# Reading a minibinder interface on a DNA alkylation repair enzyme

The target was a DNA alkylation repair enzyme from Sunxiuqinia, possibly a single domain of it.

Target sequence: MNDQDLMEEDYLLLVRETQVDIDPLVERARFDPEFRDLVVQQLVSHKHINVYFHSYRIMQQVTAADPVGCLRYWDDFVGLLQHPNSYHRNYGMDLLPDLLPMDLRKRFDVAFPDYYKQLHDEKISTRKYCISYSERIIRHRPDLTNRIVGEIIASLRMNENSKSHQNFLLWAFLELVVLCRVSPATNLELYAFLQEVLATTIPPRVRREIGKLMV

Starting binder, 73 residues: MRSKEEREEIKAKIRKLARKFAKLVKDEDDAEWYSEEELRDLLAKYADEDDNDYIDEYEDEFMKTIREALRKR

Structure prediction before any mutation:
Amino acid sequence: MNDQDLMEEDYLLLVRETQVDIDPLVERARFDPEFRDLVVQQLVSHKHINVYFHSYRIMQQVTAADPVGCLRYWDDFVGLLQHPNSYHRNYGMDLLPDLLPMDLRKRFDVAFPDYYKQLHDEKISTRKYCISYSERIIRHRPDLTNRIVGEIIASLRMNENSKSHQNFLLWAFLELVVLCRVSPATNLELYAFLQEVLATTIPPRVRREIGKLMV
Amino acid sequence: MRSKEEREEIKAKIRKLARKFAKLVKDEDDAEWYSEEELRDLLAKYADEDDNDYIDEYEDEFMKTIREALRKR
Repeated sequence: MNDQDLMEEDYLLLVRETQVDIDPLVERARFDPEFRDLVVQQLVSHKHINVYFHSYRIMQQVTAADPVGCLRYWDDFVGLLQHPNSYHRNYGMDLLPDLLPMDLRKRFDVAFPDYYKQLHDEKISTRKYCISYSERIIRHRPDLTNRIVGEIIASLRMNENSKSHQNFLLWAFLELVVLCRVSPATNLELYAFLQEVLATTIPPRVRREIGKLMV
Repeated sequence: MRSKEEREEIKAKIRKLARKFAKLVKDEDDAEWYSEEELRDLLAKYADEDDNDYIDEYEDEFMKTIREALRKR
């Protein structure tokens, strides 16, 4: 048994538990690249739900704090988008935006289809996360704004949702539009879509928010 | 790999949890917000590594049971 195996056994002993104080693990992962590599390995490949969840929690903080040091995990995080269960797909969608400040070669352009296919995921929460996490993507890649808005509009037009799920996703989209300051005055597709929505039965709060945007 | 029978044992526990949880949530959207957390706690207790390939099946059962319970309210 080598030192890597002992480190792995010690890590797994800690993170198999439901309640884990991750702060010391985050600190170690920030400053020890071998440990950070182990955490990412467990996030992407371990099958125990607590292990990959706590590994995600650690990497969420580490990636946000040190995108330079975490750019090497780009392929691992993109790989999460293809995972058979929705929890890993959601984690991949949350982790990738924080790498974008260091994505100088625009690798996200290649990953874009894999990311935005999540708008059509069978899980409504995954669809919602795809919309909501787009705020950080637009922040770092404002050149993609109209393309992302177009993908979301296209997904909402496909009528793949129950009425309540449609209103749920529509609300998430309106929050995105407000946060990213996308104006229907300068985005004709958004204007047309909001007009279509106003012609349907929608919750009063949704109608009010669309009214504010259209002024 | 989990057999169909083993997954049904887990699903029975999931349905019991889901019925209790349906009494605590306002609507289906409220339940969607908390489903991952609730299901993760159950699976940490009763499931193992072999169940990871069936997470979406388990969440479908959880949400299906909640939807059925909410319709009866």

The site spanned several helices and loops. The binder's second helix faced target I49, Y87 and F168, the following loop lay by K47, and the third helix met N85, S86 and K123. All structures and outcomes here were computed from models, not measured. Each mutant was built from, and compared with, the best binder so far, called the working design.

## 1. E49P+I55R+E59Q

Introducing E49P+I55R+E59Q lowered the predicted affinity. Binder E49 and E59 had formed salt bridges with target R16 and K123, while I55 rested against N85 and Y87. The mutant could not be placed reliably, so lost charge pairing was only a possible cause. The starting binder was kept.

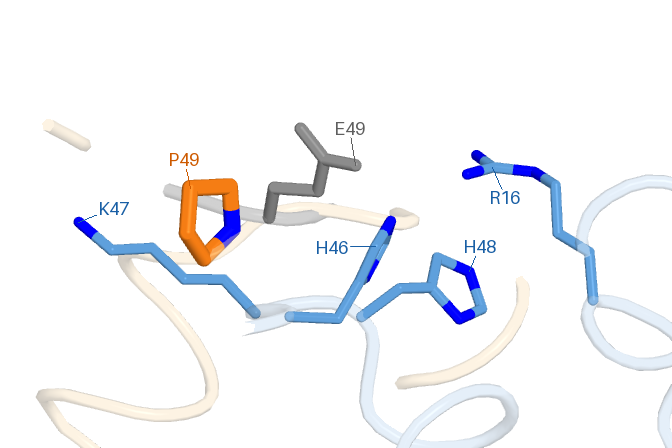
E49P near target R16, K47 and H48, overlaid on the earlier pose, with the old side chain gray, the new one orange and target residues blue. The close-ups each come from a single predicted structure, whose polar contacts are dashed; the description keeps to bonds found in a majority of the models.

## 2. E32F

The prediction for E32F was roughly unchanged binding. On the second helix, the glutamate had only grazed target I124, S125 and H165, whereas phenylalanine lay against I124, H165 and F168. Extra contact brought no clear benefit, and the mutation was dropped.

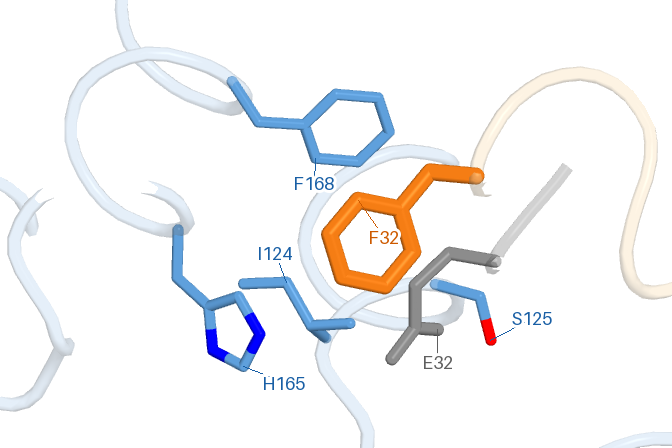
E32F beside target I124, S125, H165 and F168.

## 3. E32L+E59D

With E32L+E59D, the binder was expected to bind more tightly. Leucine settled against target F168, a natural partner for a nonpolar side chain. On the third helix, the shorter D59 kept the salt bridge to target K123 but lost contact with Y87. Neither mutation was tested alone, and both entered the working design.

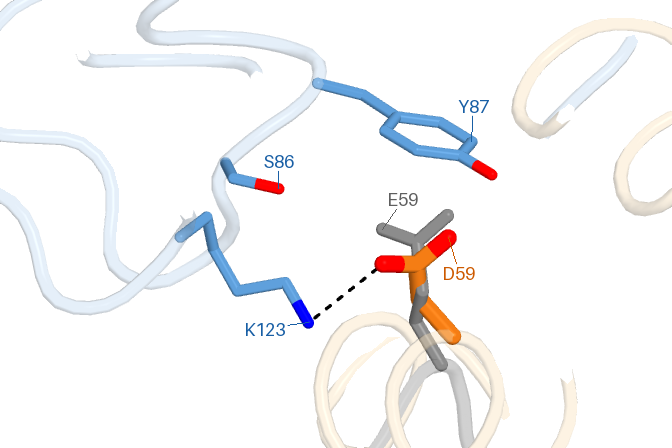
E59D beside target S86, Y87 and K123.

## 4. D29E

D29E gave much tighter computed binding. This second-helix residue kept its contact with target F168 and a salt bridge to R205, and now also reached N167. Elsewhere, binder W33 gained contact with F168, and E49 with H46. The extra methylene probably let the acid reach its partners while its neighbors seated better. D29E was carried forward.

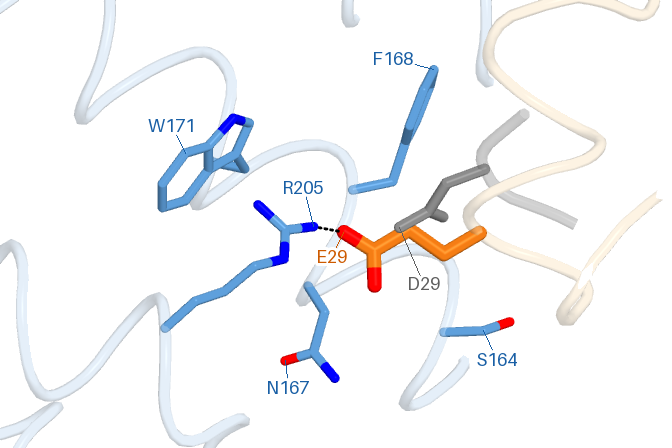
D29E among target N167, F168, W171 and R205.

## 5. L32E+L39I+L42A

After L32E+L39I+L42A, the binder showed a large predicted loss in affinity and was set aside. No dependable model of the complex emerged. Of these second-helix leucines, L32 had leaned on target F168, L39 had skimmed Y87 and L42 had no consistent partner. Returning a charge to the spot beside F168 was a plausible, though unproven, cause.

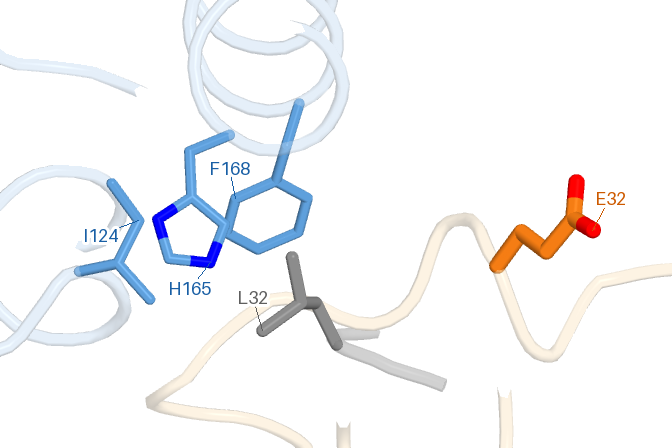
L32E near target I124, H165 and F168, overlaid on the earlier pose.

## 6. E29Q+D56L

The complex bearing E29Q+D56L was likely far looser than that of the working design. Its geometry was uncertain, but both mutations removed well-connected acids. Binder E29 had paired with target R205, while D56, on the third helix, had hydrogen-bonded to the side chain and backbone of S86 and paired with R89. Glutamine lacks the charge, and leucine offers no side-chain hydrogen bonds. Neither was kept.

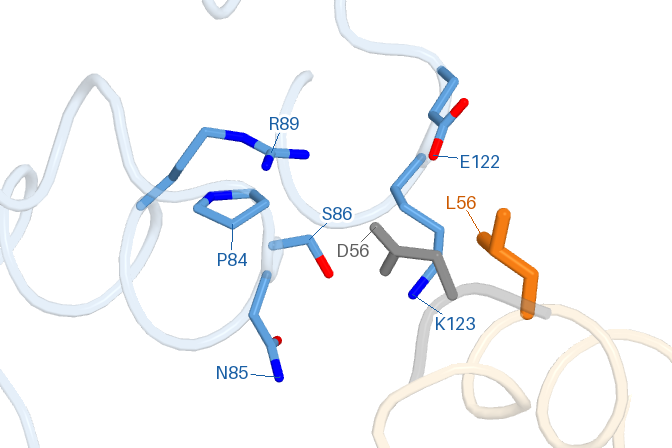
D56L among target N85, S86, R89, E122 and K123.

## 7. W33T

Introducing W33T sharply reduced the predicted affinity. The second-helix tryptophan had spread across target K128, F168 and W171. Threonine is too small to cover that surface and is less comfortable in a helix. Either could explain the result, as the mutant had no trustworthy placement. W33 stayed.

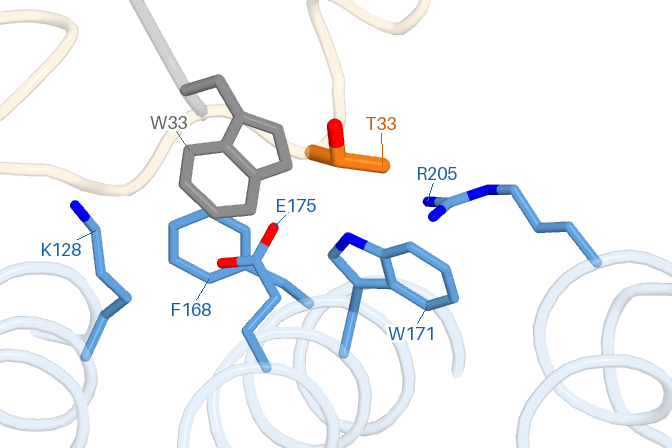
W33T near target K128, F168 and W171, overlaid on the earlier pose.

## 8. E29I

For E29I, the computed call was a steep drop in binding. The glutamate had touched target N167 and F168 and paired with R205, whereas the mutant's position remained unresolved. Given the earlier result with aspartate, this spot seemed to favor both reach and negative charge, which isoleucine cannot supply. E29 was retained.

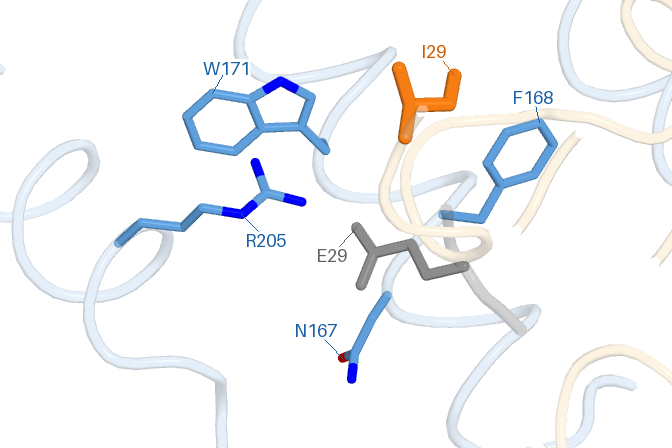
E29I near target N167, F168 and R205, overlaid on the earlier pose.

## 9. L32F+L39F+L43N

With L32F+L39F+L43N, the binder was expected to bind less tightly. F32 added target I124 and K128 to its F168 contact, and F39 pressed against Y87. However, N43 nearly lost the leucine's contact with target I49, and binder E28 lost its hydrogen bond to H165. Putting a polar amide against I49 may have outweighed the added aromatic contact. The working design stood.

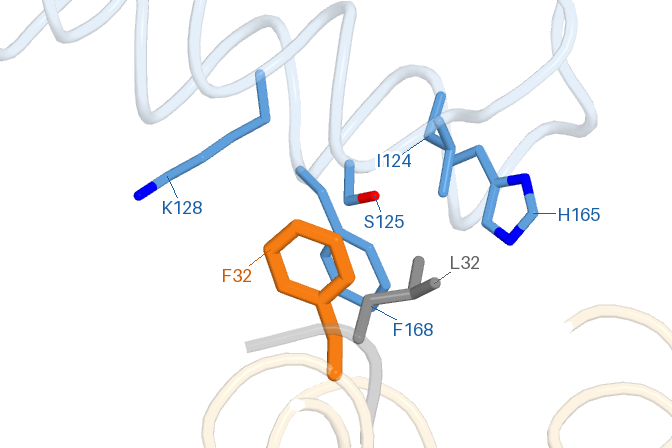
L32F among target I124, K128, H165 and F168.

## 10. E29D+W33L+N52M

Computed binding for E29D+W33L+N52M was much weaker. D29 touched only target F168, and L33 merely brushed K128. In the loop, methionine stayed against target K47 but gave up the asparagine's hydrogen bonds to Y52 and N85. Binder E28 and E36 also lost hydrogen bonds, and L43 left target I49. The damage could not be assigned to one mutation, and all were discarded.

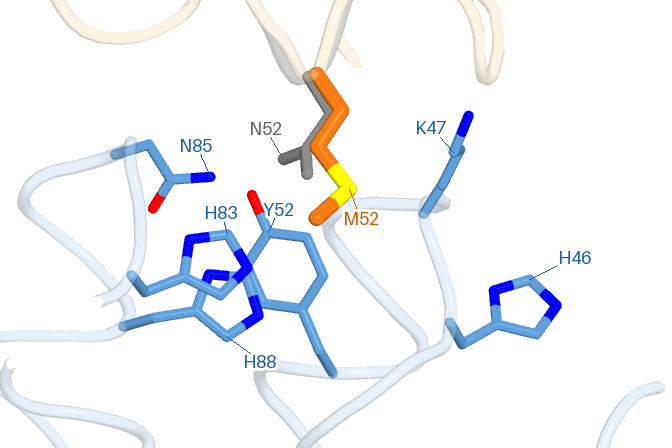
N52M beside target K47, Y52 and N85.

## 11. E28R+A47S+I55L

After E28R+A47S+I55L, predicted affinity fell far below that of the working design, which was kept. Binder E28 had hydrogen-bonded to target S164 and H165, loop residue A47 had scarcely met H48, and I55 had fitted against N85 and Y87. Without a credible bound model, the charge reversal at 28 and the altered shape at 55 both remained suspects.

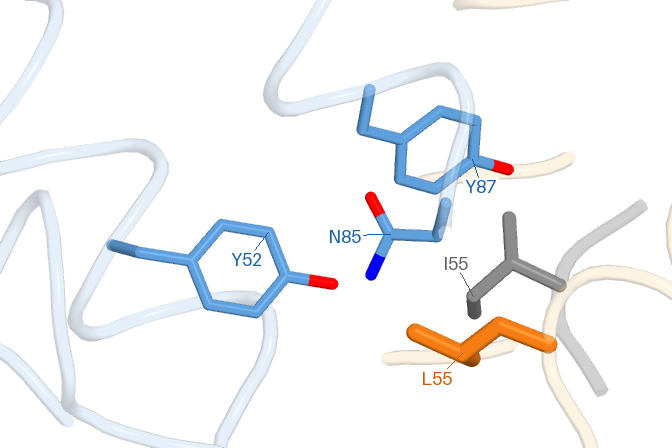
I55L beside target Y52, N85 and Y87.

## 12. I55N

The complex carrying I55N was likely much looser. Asparagine formed a hydrogen bond to target Y52, and binder D59 gained one to Y87, but the isoleucine's contacts with N85 and Y87 disappeared. Binder E36 also lost Y87, and E49 lost H46 and K47. New hydrogen bonds apparently could not replace a snug nonpolar fit, so I55 remained.

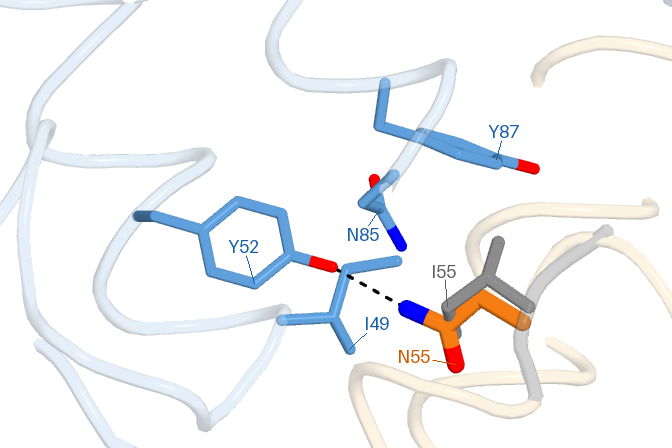
I55N among target I49, Y52, N85 and Y87.

## 13. E29M+E36K

Introducing E29M+E36K greatly lowered the predicted affinity. Methionine offered length at 29 but no charge for target R205. Lysine reversed the charge of binder E36, which had lain against target Y87 and Y129 and hydrogen-bonded to the latter. These explanations were tentative, since the mutant could not be positioned with confidence. It was not adopted.

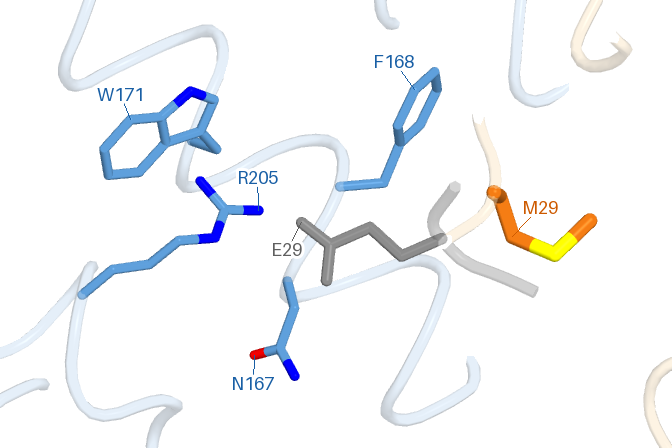
E29M near target N167, F168 and R205, overlaid on the earlier pose.

## 14. L32I+E36A

The prediction for L32I+E36A was weaker binding. I32 kept target F168 and added I124 and S125, while A36 lost the hydrogen bond to Y129 and only skimmed Y87. Shortening residue 36 may have been the cost, although isoleucine also suits a helix less well than leucine. Neither mutation was carried forward.

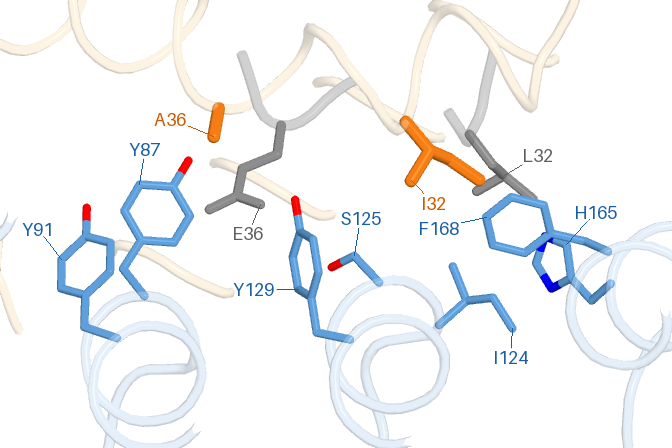
L32I+E36A beside target Y87, I124, S125, Y129 and F168.

## 15. L39I+L42A+N52D

With L39I+L42A+N52D, the binder was expected to bind more tightly. Residue 39 still only grazed target Y87, and 42 still had no regular partner. D52 kept target K47 and a hydrogen bond to N85 but lost Y52. Binder E29 gained contact with S164 and a hydrogen bond to N167 while leaving F168, and L43 gained Y87 as E36 lost it.

These shifts did not clearly explain the gain, though an acid near target K47 may have helped. Tolerance of L39I+L42A here also pointed toward L32E as the problem in mutant 5. All three mutations were kept.

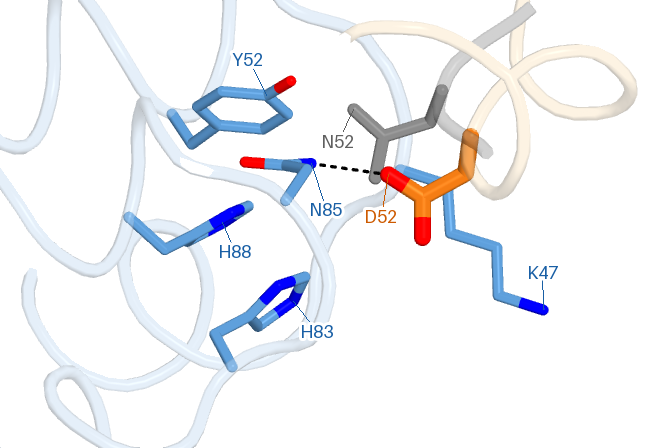
N52D beside target K47, Y52 and N85.

## What this target wants from a binder

Mutant 15 was the best design overall, combining D29E+E32L+L39I+L42A+N52D+E59D. It had a confidently modelled interface and was predicted to bind far more tightly than the starting binder.

Final sequence: MRSKEEREEIKAKIRKLARKFAKLVKDEEDALWYSEEEIRDALAKYADEDDDDYIDEYDDEFMKTIREALRKR

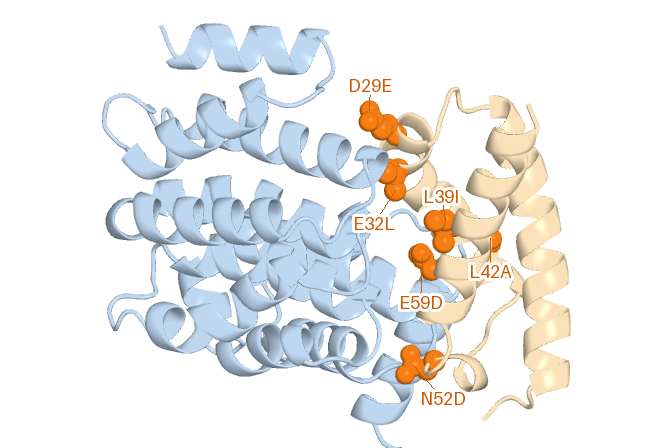
The final complex, with the target pale blue, the binder pale orange and side chains that differ from the start as orange spheres.

The clearest evidence came from single mutations. The predictions favored glutamate at binder position 29 near target N167, although its R205 salt bridge was absent from the final model. They also favored tryptophan at 33 across K128, F168 and W171, and isoleucine at 55 against N85 and Y87.

Combined mutations gave softer support for leucine at binder positions 32 and 43, facing target F168 and I49. They likewise suggested acids at 28 by S164, 36 by Y129, 49 by R16, 52 by K47 and N85, 56 by S86, and 59 by K123.

The predictions argued against shortening or neutralizing E29, shrinking W33, making position 55 polar, and probably against removing the other interface acids. Added aromatic bulk at 32 brought more contact but no clear predicted gain.